The target was the SufBD protein from Oscillospiraceae.

Target sequence: MGATETLVTGLRDKDAVYAYSCLKQLRQLSAAGDEVYGFYGDFVEMLADRSAYVRVRGLLLLADNARWDRAGKLDAVLERYLLHITDDKPTAARQCIQALPTVAAAKPHLAGRICAALRAADWRQYADSMQPLIRRDIAAALQAIEQSPGSVSHG

Starting minibinder, 74 residues: SRALEVGERLVRRNAAGEPIEPTEEEKRVMVELAYENGILSEYDRQRINLEAFEEAFIIEFDEFSEAVERLRRR

Co-folded model of the target and the binder:
């Protein structure tokens, strides 16, 4: 098993310290090149996991590797990704929202669909203590995406 | 209780009364005091240990915040 494949397997490990270490290493590799992109399908599958930890790890790695996704794998499952703007776990929703500017920067043709989903998000479903934080995150994400030169889209 | 006192000091609010995101140091203090005072008995402490603190705190923050708010209302 190759070194990168071992790290990907570790993302579901029961040892939280080890799993987090794997995530950090995979994020560093994703920033440096396309070595992690070969596992993009695994990260898509993580979006359906019962564990919010696993869902968030998938959301982050999909966003980090969107810049390498010439095949349009994220494009094909964008609707599934965007469902997590209102993830059942409000903190996972926050992580999804905060990752969306990275996705839009990597894929400007998706920016219009991303912004539409952010504007449509029903943040009022969350507890009173979480609503202002999520509302602020949505506003910040929209600002970051819409102020990018490549983000304008009619799609 | 000590957790309640710390929680009140660490849960800052803006002029509109909305909570302000805690700093990383404030988060660490909140988690440790909540654990020491039994607030986090409802959570798996191993998720919030220092070696995986960043991820664990991010994921469990809503439950921690609700537990602190329950203590404030006593």
């Amino acid at each position: 098993m190759g070194a990168t494949e071992t790290l990907v397997t570790g993302l579901r490990d029961k040892d939280a310290v080890y799993a987090y270490s794997c995530l950090k290493q995979l994020r560093q590799l994703s920033a440096a090149g396309d070595e992690v992109y070969g596992f993009y399908g695994d990260f898509v599958e993580m979006l359906a996991d019962r564990s919010a930890y696993v869902r968030v790890r998938g959301l982050l790695l999909l966003a980090d590797n969107a810049r390498w996704d010439r095949a349009g794998k994220l494009d094909a499952v964008l609707e599934r990704y965007l469902l997590h703007i209102t993830d059942d776990k409000p903190t996972a929703a926050r992580q999804c929202i905060q990752a969306l500017p990275t996705v839009a920067a990597a894929k400007p043709h998706l920016a219009g669909r991303i912004c539409a989903a952010l504007r449509a998000a029903d943040w009022r479903q969350y507890a009173d203590s979480m609503q202002p934080l999520i509302r602020r995150d949505i506003a910040a994400a929209l600002q970051a995406i819409e102020q990018s030169p490549g983000s304008v889209s009619h799609g | 209780s000590r957790a309640l006192e710390v929680g009140e000091r660490l849960v800052r609010r803006n002029a509109a009364g909305e909570p302000i995101e805690p700093t990383e140091e404030e988060k660490r203090v909140m988690v440790e005091l909540a654990y020491e005072n039994g607030i986090l008995s409802e959570y798996d402490r191993q998720r919030i240990n220092l070696e995986a603190f960043e991820e664990a705190f991010i994921i469990e923050f809503d439950e921690f915040s609700e537990a602190v708010e329950r203590l404030r209302r006593r």

All structures and binding outcomes here are computed predictions, with no measurements behind them.

## Trial 1: Positions 59 and 61

The mutations I59→K + F61→S, in binder helix 4, were predicted to destabilize the complex greatly. I59 had rested against target Y53 and V56 and formed a backbone hydrogen bond with T91, while F61 had grazed target T91, M130 and L133. The variant could not be placed reliably on the target. Burying a charge or losing an aromatic ring could have been responsible. The starting design remained the template, the best design so far and the basis for the next trial.

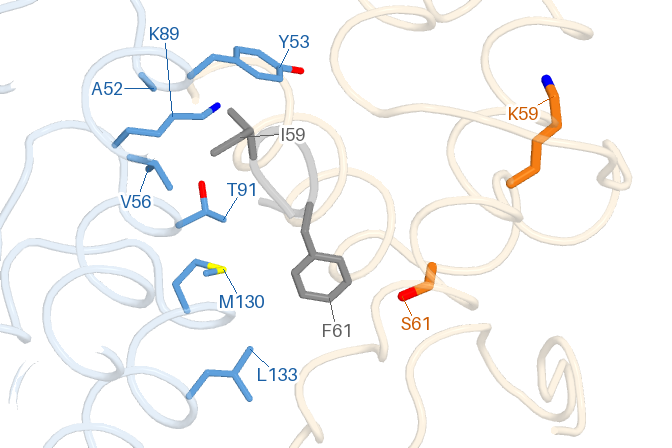
I59→K + F61→S laid onto the earlier pose near target Y53, V56 and M130, with old side chains gray, new ones orange and target residues blue. Dashes in these pictures mark polar contacts in a single prediction; the discussion ignores those that don't recur across predictions.

## Trial 2: Positions 14 and 21

N14→Y + E21→Q was expected to help binding, and became the template. In helix 1, N14 had made no lasting contact, whereas tyrosine lay against target R94. The loop residue E21 gave up its salt bridge to that same arginine. Binder A15 gained packing with target L133 and a backbone hydrogen bond to R136, while binder E54 and D62 lost contact with target Y20 and P90, respectively. An aromatic ring suits the flat face of arginine and may have outweighed the lost bridge, although neither mutation was tested alone.

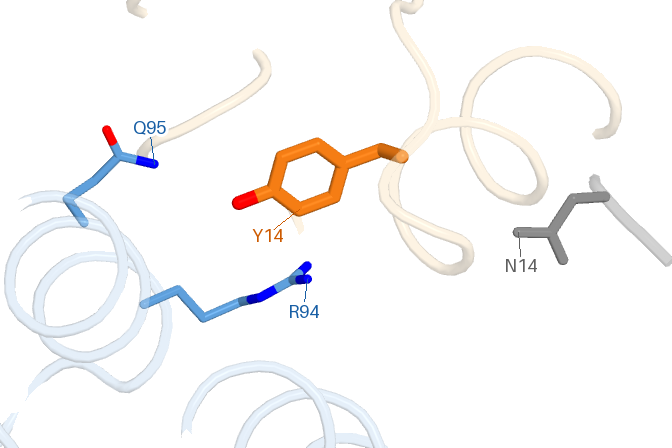
N14→Y near target R94 and Q95, with the old binder laid onto the new pose.

## Trial 3: Positions 21 and 51

Q21→E + E51→D was predicted to stabilize the complex, and both mutations were kept. The restored E21 did not recover its salt bridge. In helix 4, E51 had only brushed target Y20 and K24, but aspartate settled against Y20. The shorter acid may have fitted better, though its effect was not separated from the reversion.

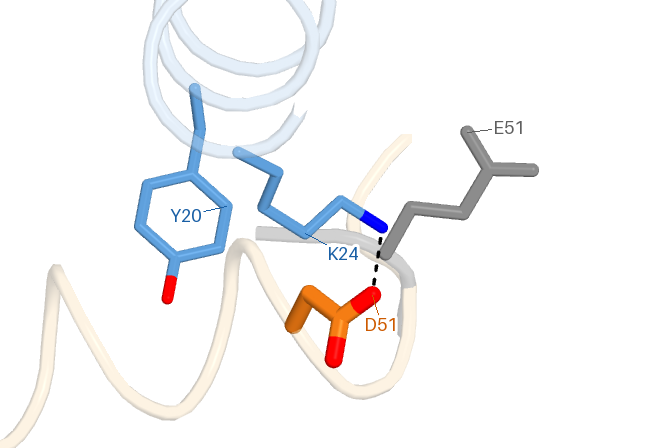
E51→D near target Y20 and K24, with the old binder laid onto the new pose.

## Trial 4: Position 54

The single mutation E54→R, in helix 4, was expected to help greatly and entered the template. Neither side chain held a steady contact with the target. Elsewhere, binder Y14 exchanged a backbone hydrogen bond to target R94 for a side-chain one, and binder A52 met target A16. Binder A15 lost its contacts with target R94 and L133. These shifts did not readily explain so large a gain. One possibility was that arginine eased charge repulsion within a very acidic helix.

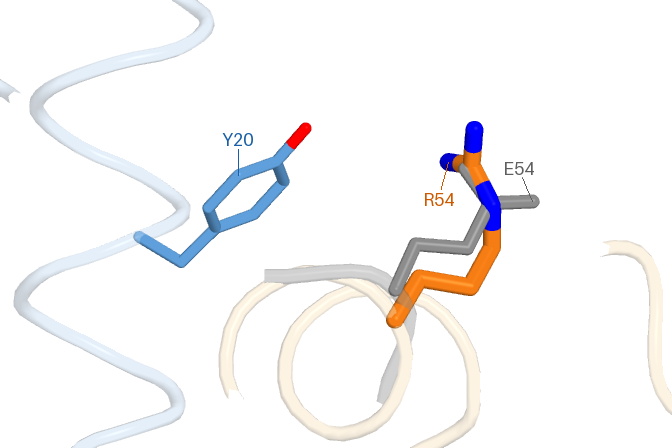
E54→R near target Y20.

## Trial 5: Positions 19 and 65

P19→A + S65→L was expected to hurt binding badly and was discarded. Loop position 19 had no stable contact before or after. In helix 4, L65 reached target S129, which serine had not, and I58 met target Q95. However, binder Y14 lost its hold on target R94, as did binder N49 on target V17. Removing a rigid proline may have loosened the loop following Y14.

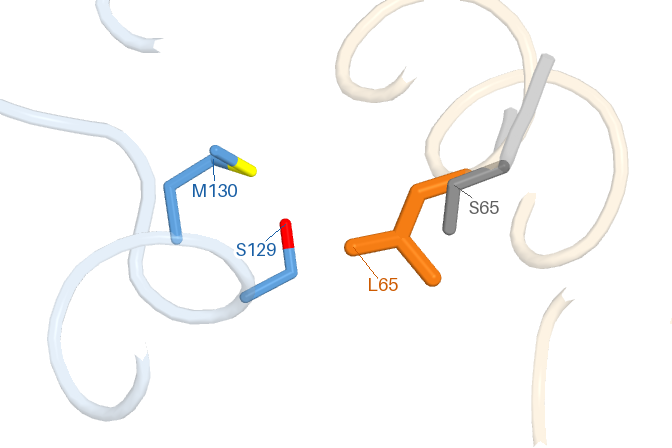
S65→L near target S129 and M130.

## Trial 6: Positions 49, 59 and 62

Together, N49→A + I59→R + D62→E were predicted to destabilize the complex severely, so the template stood. The loop residue N49 had touched target V17, I59 had nestled against target A52, Y53 and V56, and D62 had paired with target K89 and packed against P90. No trustworthy pose emerged for the variant. A long, charged arginine on a largely nonpolar patch was a plausible cause, but the other mutations could have contributed.

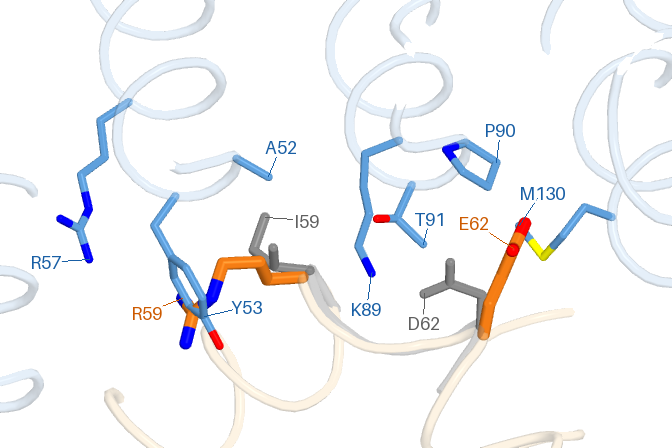
I59→R + D62→E laid onto the earlier pose near target A52, Y53, K89 and P90.

## Trial 7: Position 27

K27→F left predicted binding about the same and was not adopted. Neither residue at this helix 2 site engaged the target, so the new ring had no partner there. Binder I58 gained contact with target Q95, while binder A52 lost contact with target A16.

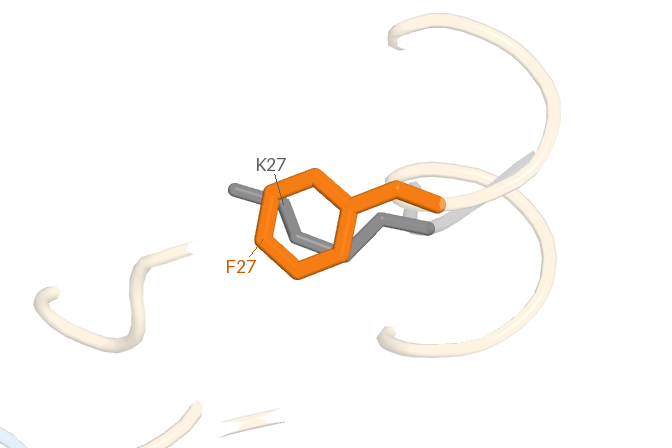
K27→F, with no target residue close enough to be drawn.

## Trial 8: Positions 26, 56 and 59

E26→D + A56→S + I59→F was expected to hurt greatly and was rejected. E26, in helix 2, had made no steady contact, but A56 and I59 had both leaned on target Y53. The variant's position on the target was uncertain. Phenylalanine is hydrophobic but may have been too bulky to replace isoleucine, and serine added polarity beside the same target ring.

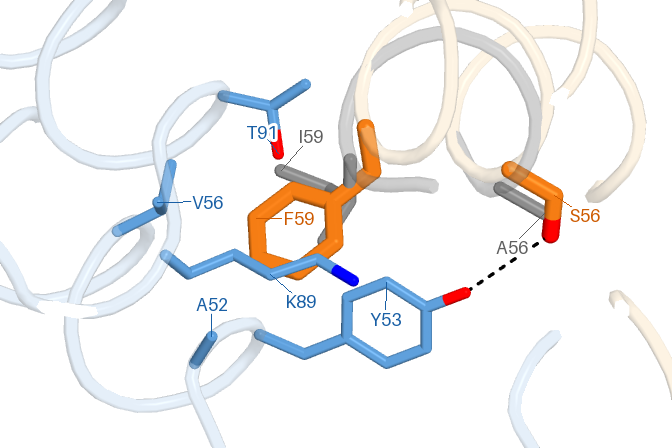
A56→S + I59→F near target A52, Y53 and V56.

## Trial 9: Positions 59 and 60

With I59→F + E60→F, the complex was predicted to be strongly destabilized, and the template was retained. E60 had packed against target Y53, hydrogen-bonded to it and formed a salt bridge with target K89. Phenylalanine could supply neither polar interaction, and the second ring at 59 may have caused crowding. Without a dependable pose, the two effects could not be told apart.

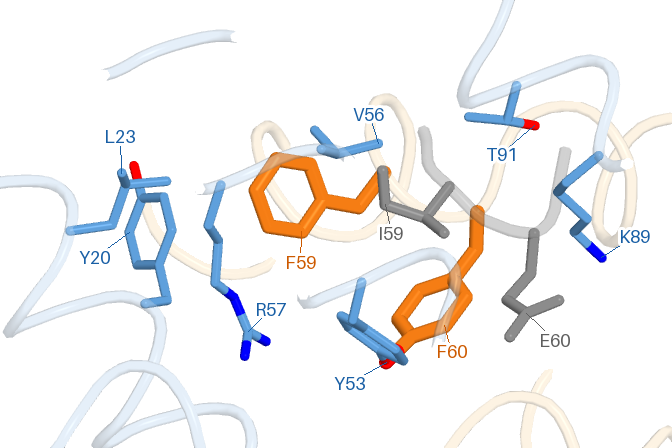
I59→F + E60→F near target Y53, V56 and K89.

## Trial 10: Positions 56 and 58

A56→S + I58→L, both in helix 4, was expected to hurt severely and was set aside. Serine replaced alanine's packing against target Y53 with a hydrogen bond. Leucine, like isoleucine, only skimmed target T91 and Q95, and binder A52 lost contact with target A16. These modest changes did not account for the size of the penalty, but they showed that a new hydrogen bond need not mean a better design.

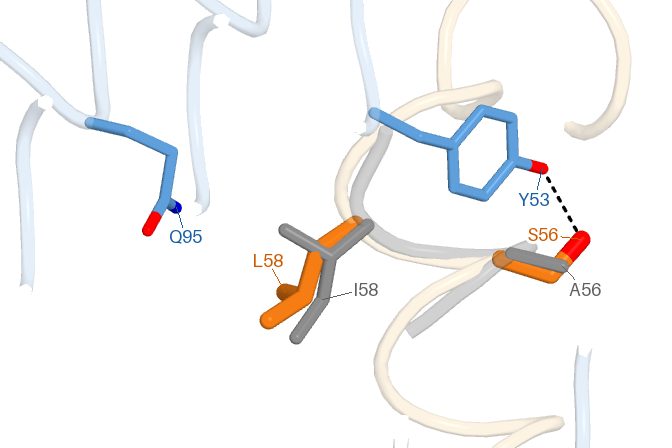
A56→S + I58→L near target Y53 and Q95.

## Trial 11: Positions 14 and 59

Y14→L + I59→F was predicted to destabilize the complex greatly and was not kept. Y14 had hydrogen-bonded to target R94 and packed against R94 and L133, and a leucine side chain could not make that bond. As with every replacement of I59, no reliable binding arrangement was found. This pattern suggested a need for isoleucine's shape, although position 59 was never mutated alone.

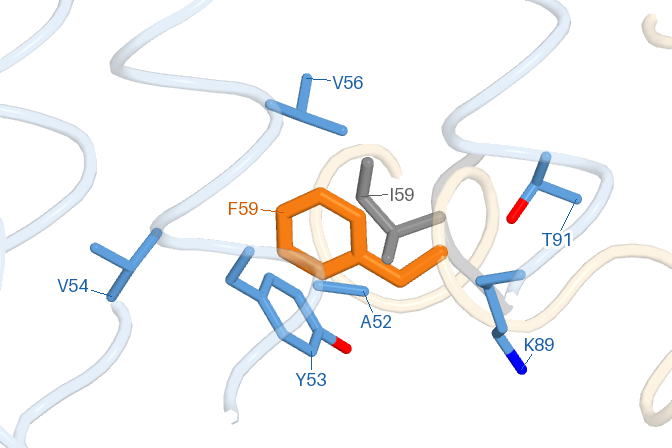
I59→F laid onto the earlier pose near target A52, Y53 and V56.

## Trial 12: Positions 14 and 61

The pair Y14→L + F61→Y was expected to hurt badly, leaving the template unchanged. L14 kept only a glancing contact with target R94. Y61 preserved phenylalanine's packing against target M130 and added L133. Binder Y43 lost its hydrogen bond and packing with target D15, and binder A52 traded target A16 for Y20. Losing the tyrosine at 14 was a likely cause, though a hydroxyl at 61 may also have suited its nonpolar neighbors poorly.

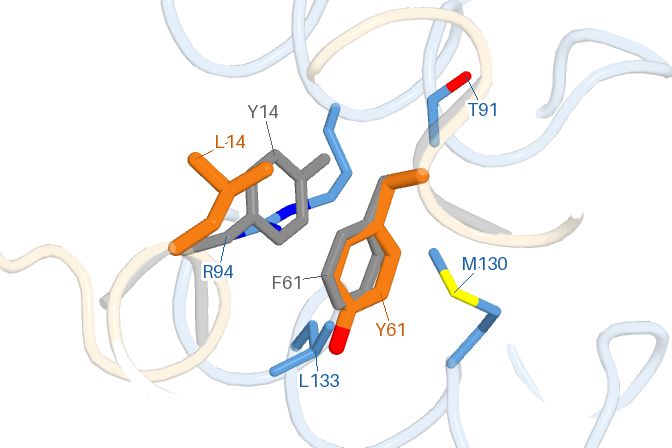
Y14→L + F61→Y near target R94, M130 and L133.

## Trial 13: Positions 27 and 60

K27→F + E60→K was predicted to destabilize the complex sharply and was dropped. Position 27 again made no steady contact. K60 still lay against target Y53 but lacked glutamate's hydrogen bond to it and salt bridge to K89, and binder A52 parted from target A16. Because K27→F alone had been neutral, the penalty pointed to E60→K, probably because it put a positive charge beside the target's lysine.

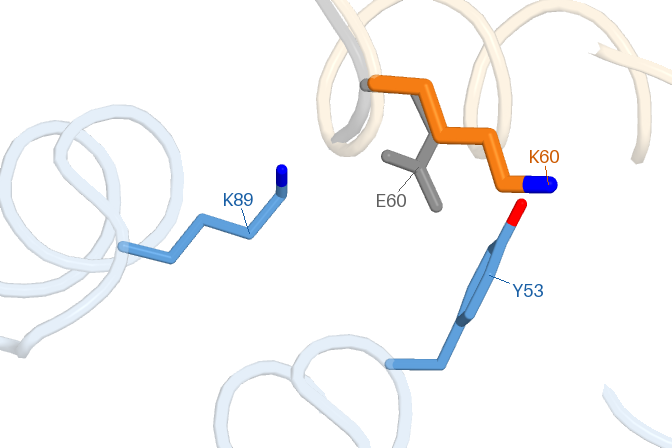
E60→K near target Y53 and K89.

## Trial 14: Positions 6, 12 and 65

V6→I + R12→A + S65→L was expected to help, and all three joined the template. Positions 6 and 12, in helix 1, had no persistent target contacts in either form. Unlike serine, L65 lightly touched target S129 and M130, and binder D62 gained packing with target T91. The contacts did not single out a cause. The result did suggest that P19→A had been the liability in trial 5.

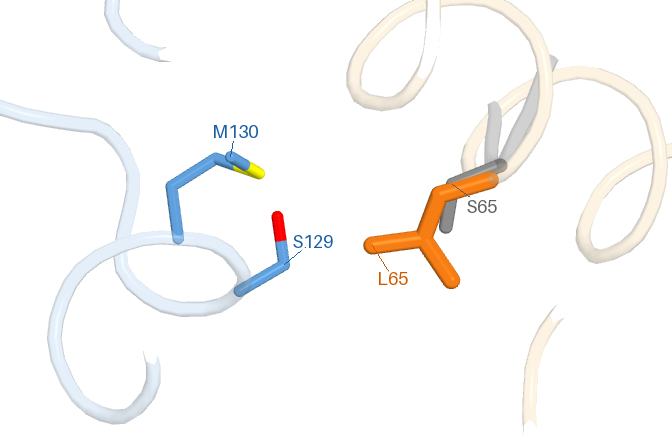
S65→L near target S129 and M130.

## Trial 15: Positions 15 and 65

A15→E + L65→M made little difference to predicted stability and was not carried forward. E15 retained the backbone hydrogen bond to target R136 and, along with binder Y14, gained packing against target L133. M65 sat more firmly against target S129 than leucine had. Binder F61 and D62 lost contact with target L133 and T91, respectively, perhaps cancelling those gains.

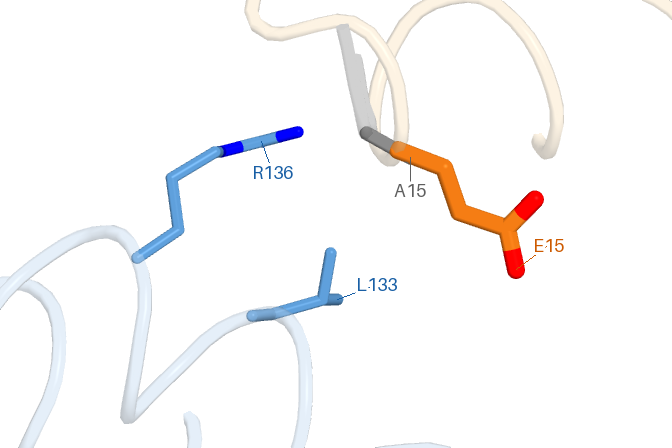
A15→E near target L133 and R136.

## Trial 16: Positions 44 and 65

D44→F + L65→H was predicted to destabilize the complex and was rejected. In helix 3, D44 had scarcely reached target A16, whereas phenylalanine pressed against both D15 and A16. H65 only grazed target S129. Meanwhile, binder Y43 lost its hydrogen bond and packing with target D15, and binder N49 left target V17. The new ring may have made its contacts at its neighbors' expense.

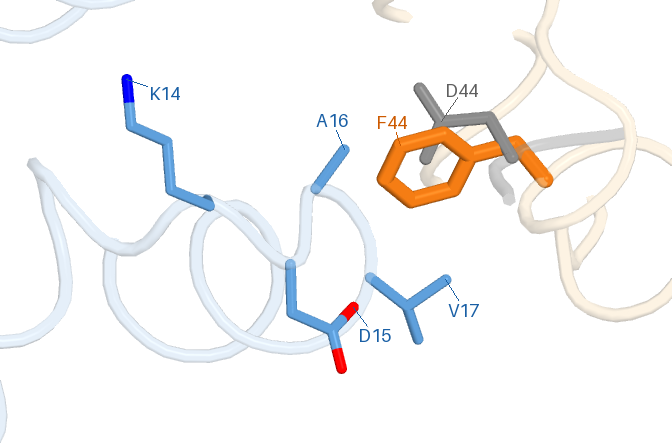
D44→F near target D15, A16 and V17.

## Trial 17: Position 15

A15→G was expected neither to help nor to hurt, and the template kept alanine. The hydrogen bond to target R136 survived, as it had with glutamate, consistent with a backbone interaction that needed no particular side chain.

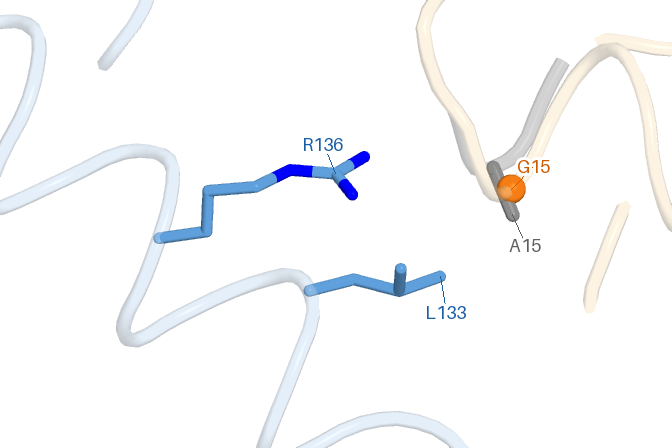
A15→G near target L133 and R136.

## Trial 18: Positions 56 and 58

A56→K + I58→M was expected to hurt and was not adopted. Lysine hydrogen-bonded to target Y53, which alanine had only brushed in this template, while methionine loosened the contact with target Q95. Binder I59 lost packing with target A52, and binder D62 with target T91. As in trial 10, a new bond to Y53 accompanied a poorer prediction, but either mutation could have been responsible.

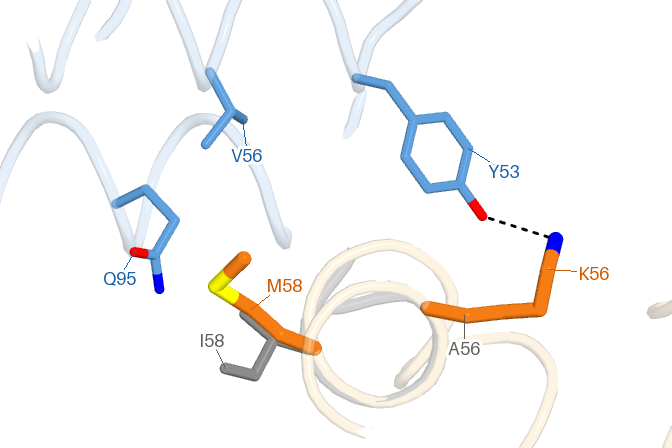
A56→K + I58→M near target Y53, V56 and Q95.

## The final design

The best design came from trial 14 and carried V6→I + R12→A + N14→Y + E51→D + E54→R + S65→L. It was predicted to form a far more stable complex than the starting design, with a confidently modelled interface.

Final sequence: SRALEIGERLVARYAAGEPIEPTEEEKRVMVELAYENGILSEYDRQRINLDAFREAFIIEFDEFLEAVERLRRR

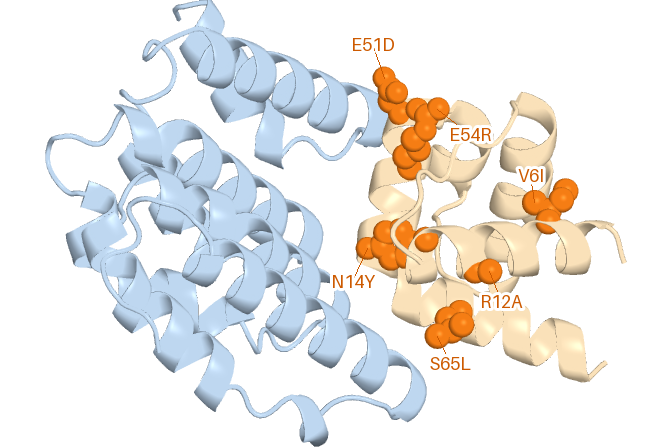
The whole final complex, with the target pale blue, the binder pale orange and side chains that differ from the start as orange spheres.

## What the target wanted

The predictions favored an interface built on binder helix 4, with a nonpolar center flanked by acids. Isoleucine at 59 fitted against target A52, Y53 and V56, supported by binder F61 on target M130 and L133, and binder I58 on target Q95. Binder E60 and D62 paired with target K89, E55 with target R57, and D51 with target K24. Of these acids, E60 had the most direct evidence. Arginine at 54 was strongly favored over glutamate despite making no steady contact.

Outside that helix, the predictions favored tyrosine at 14 against target R94, while position 15 accepted alanine, glycine or glutamate. Binder Y43 and R47 held target D15, and binder N49 joined binder A52 against target V17.

The predictions disfavored a positive charge at 60 and variants with charged or aromatic residues at 59 or leucine at 14. Combinations that removed P19, placed phenylalanine at 44, or altered A56 and I58 together also fared poorly, even when they created new contacts.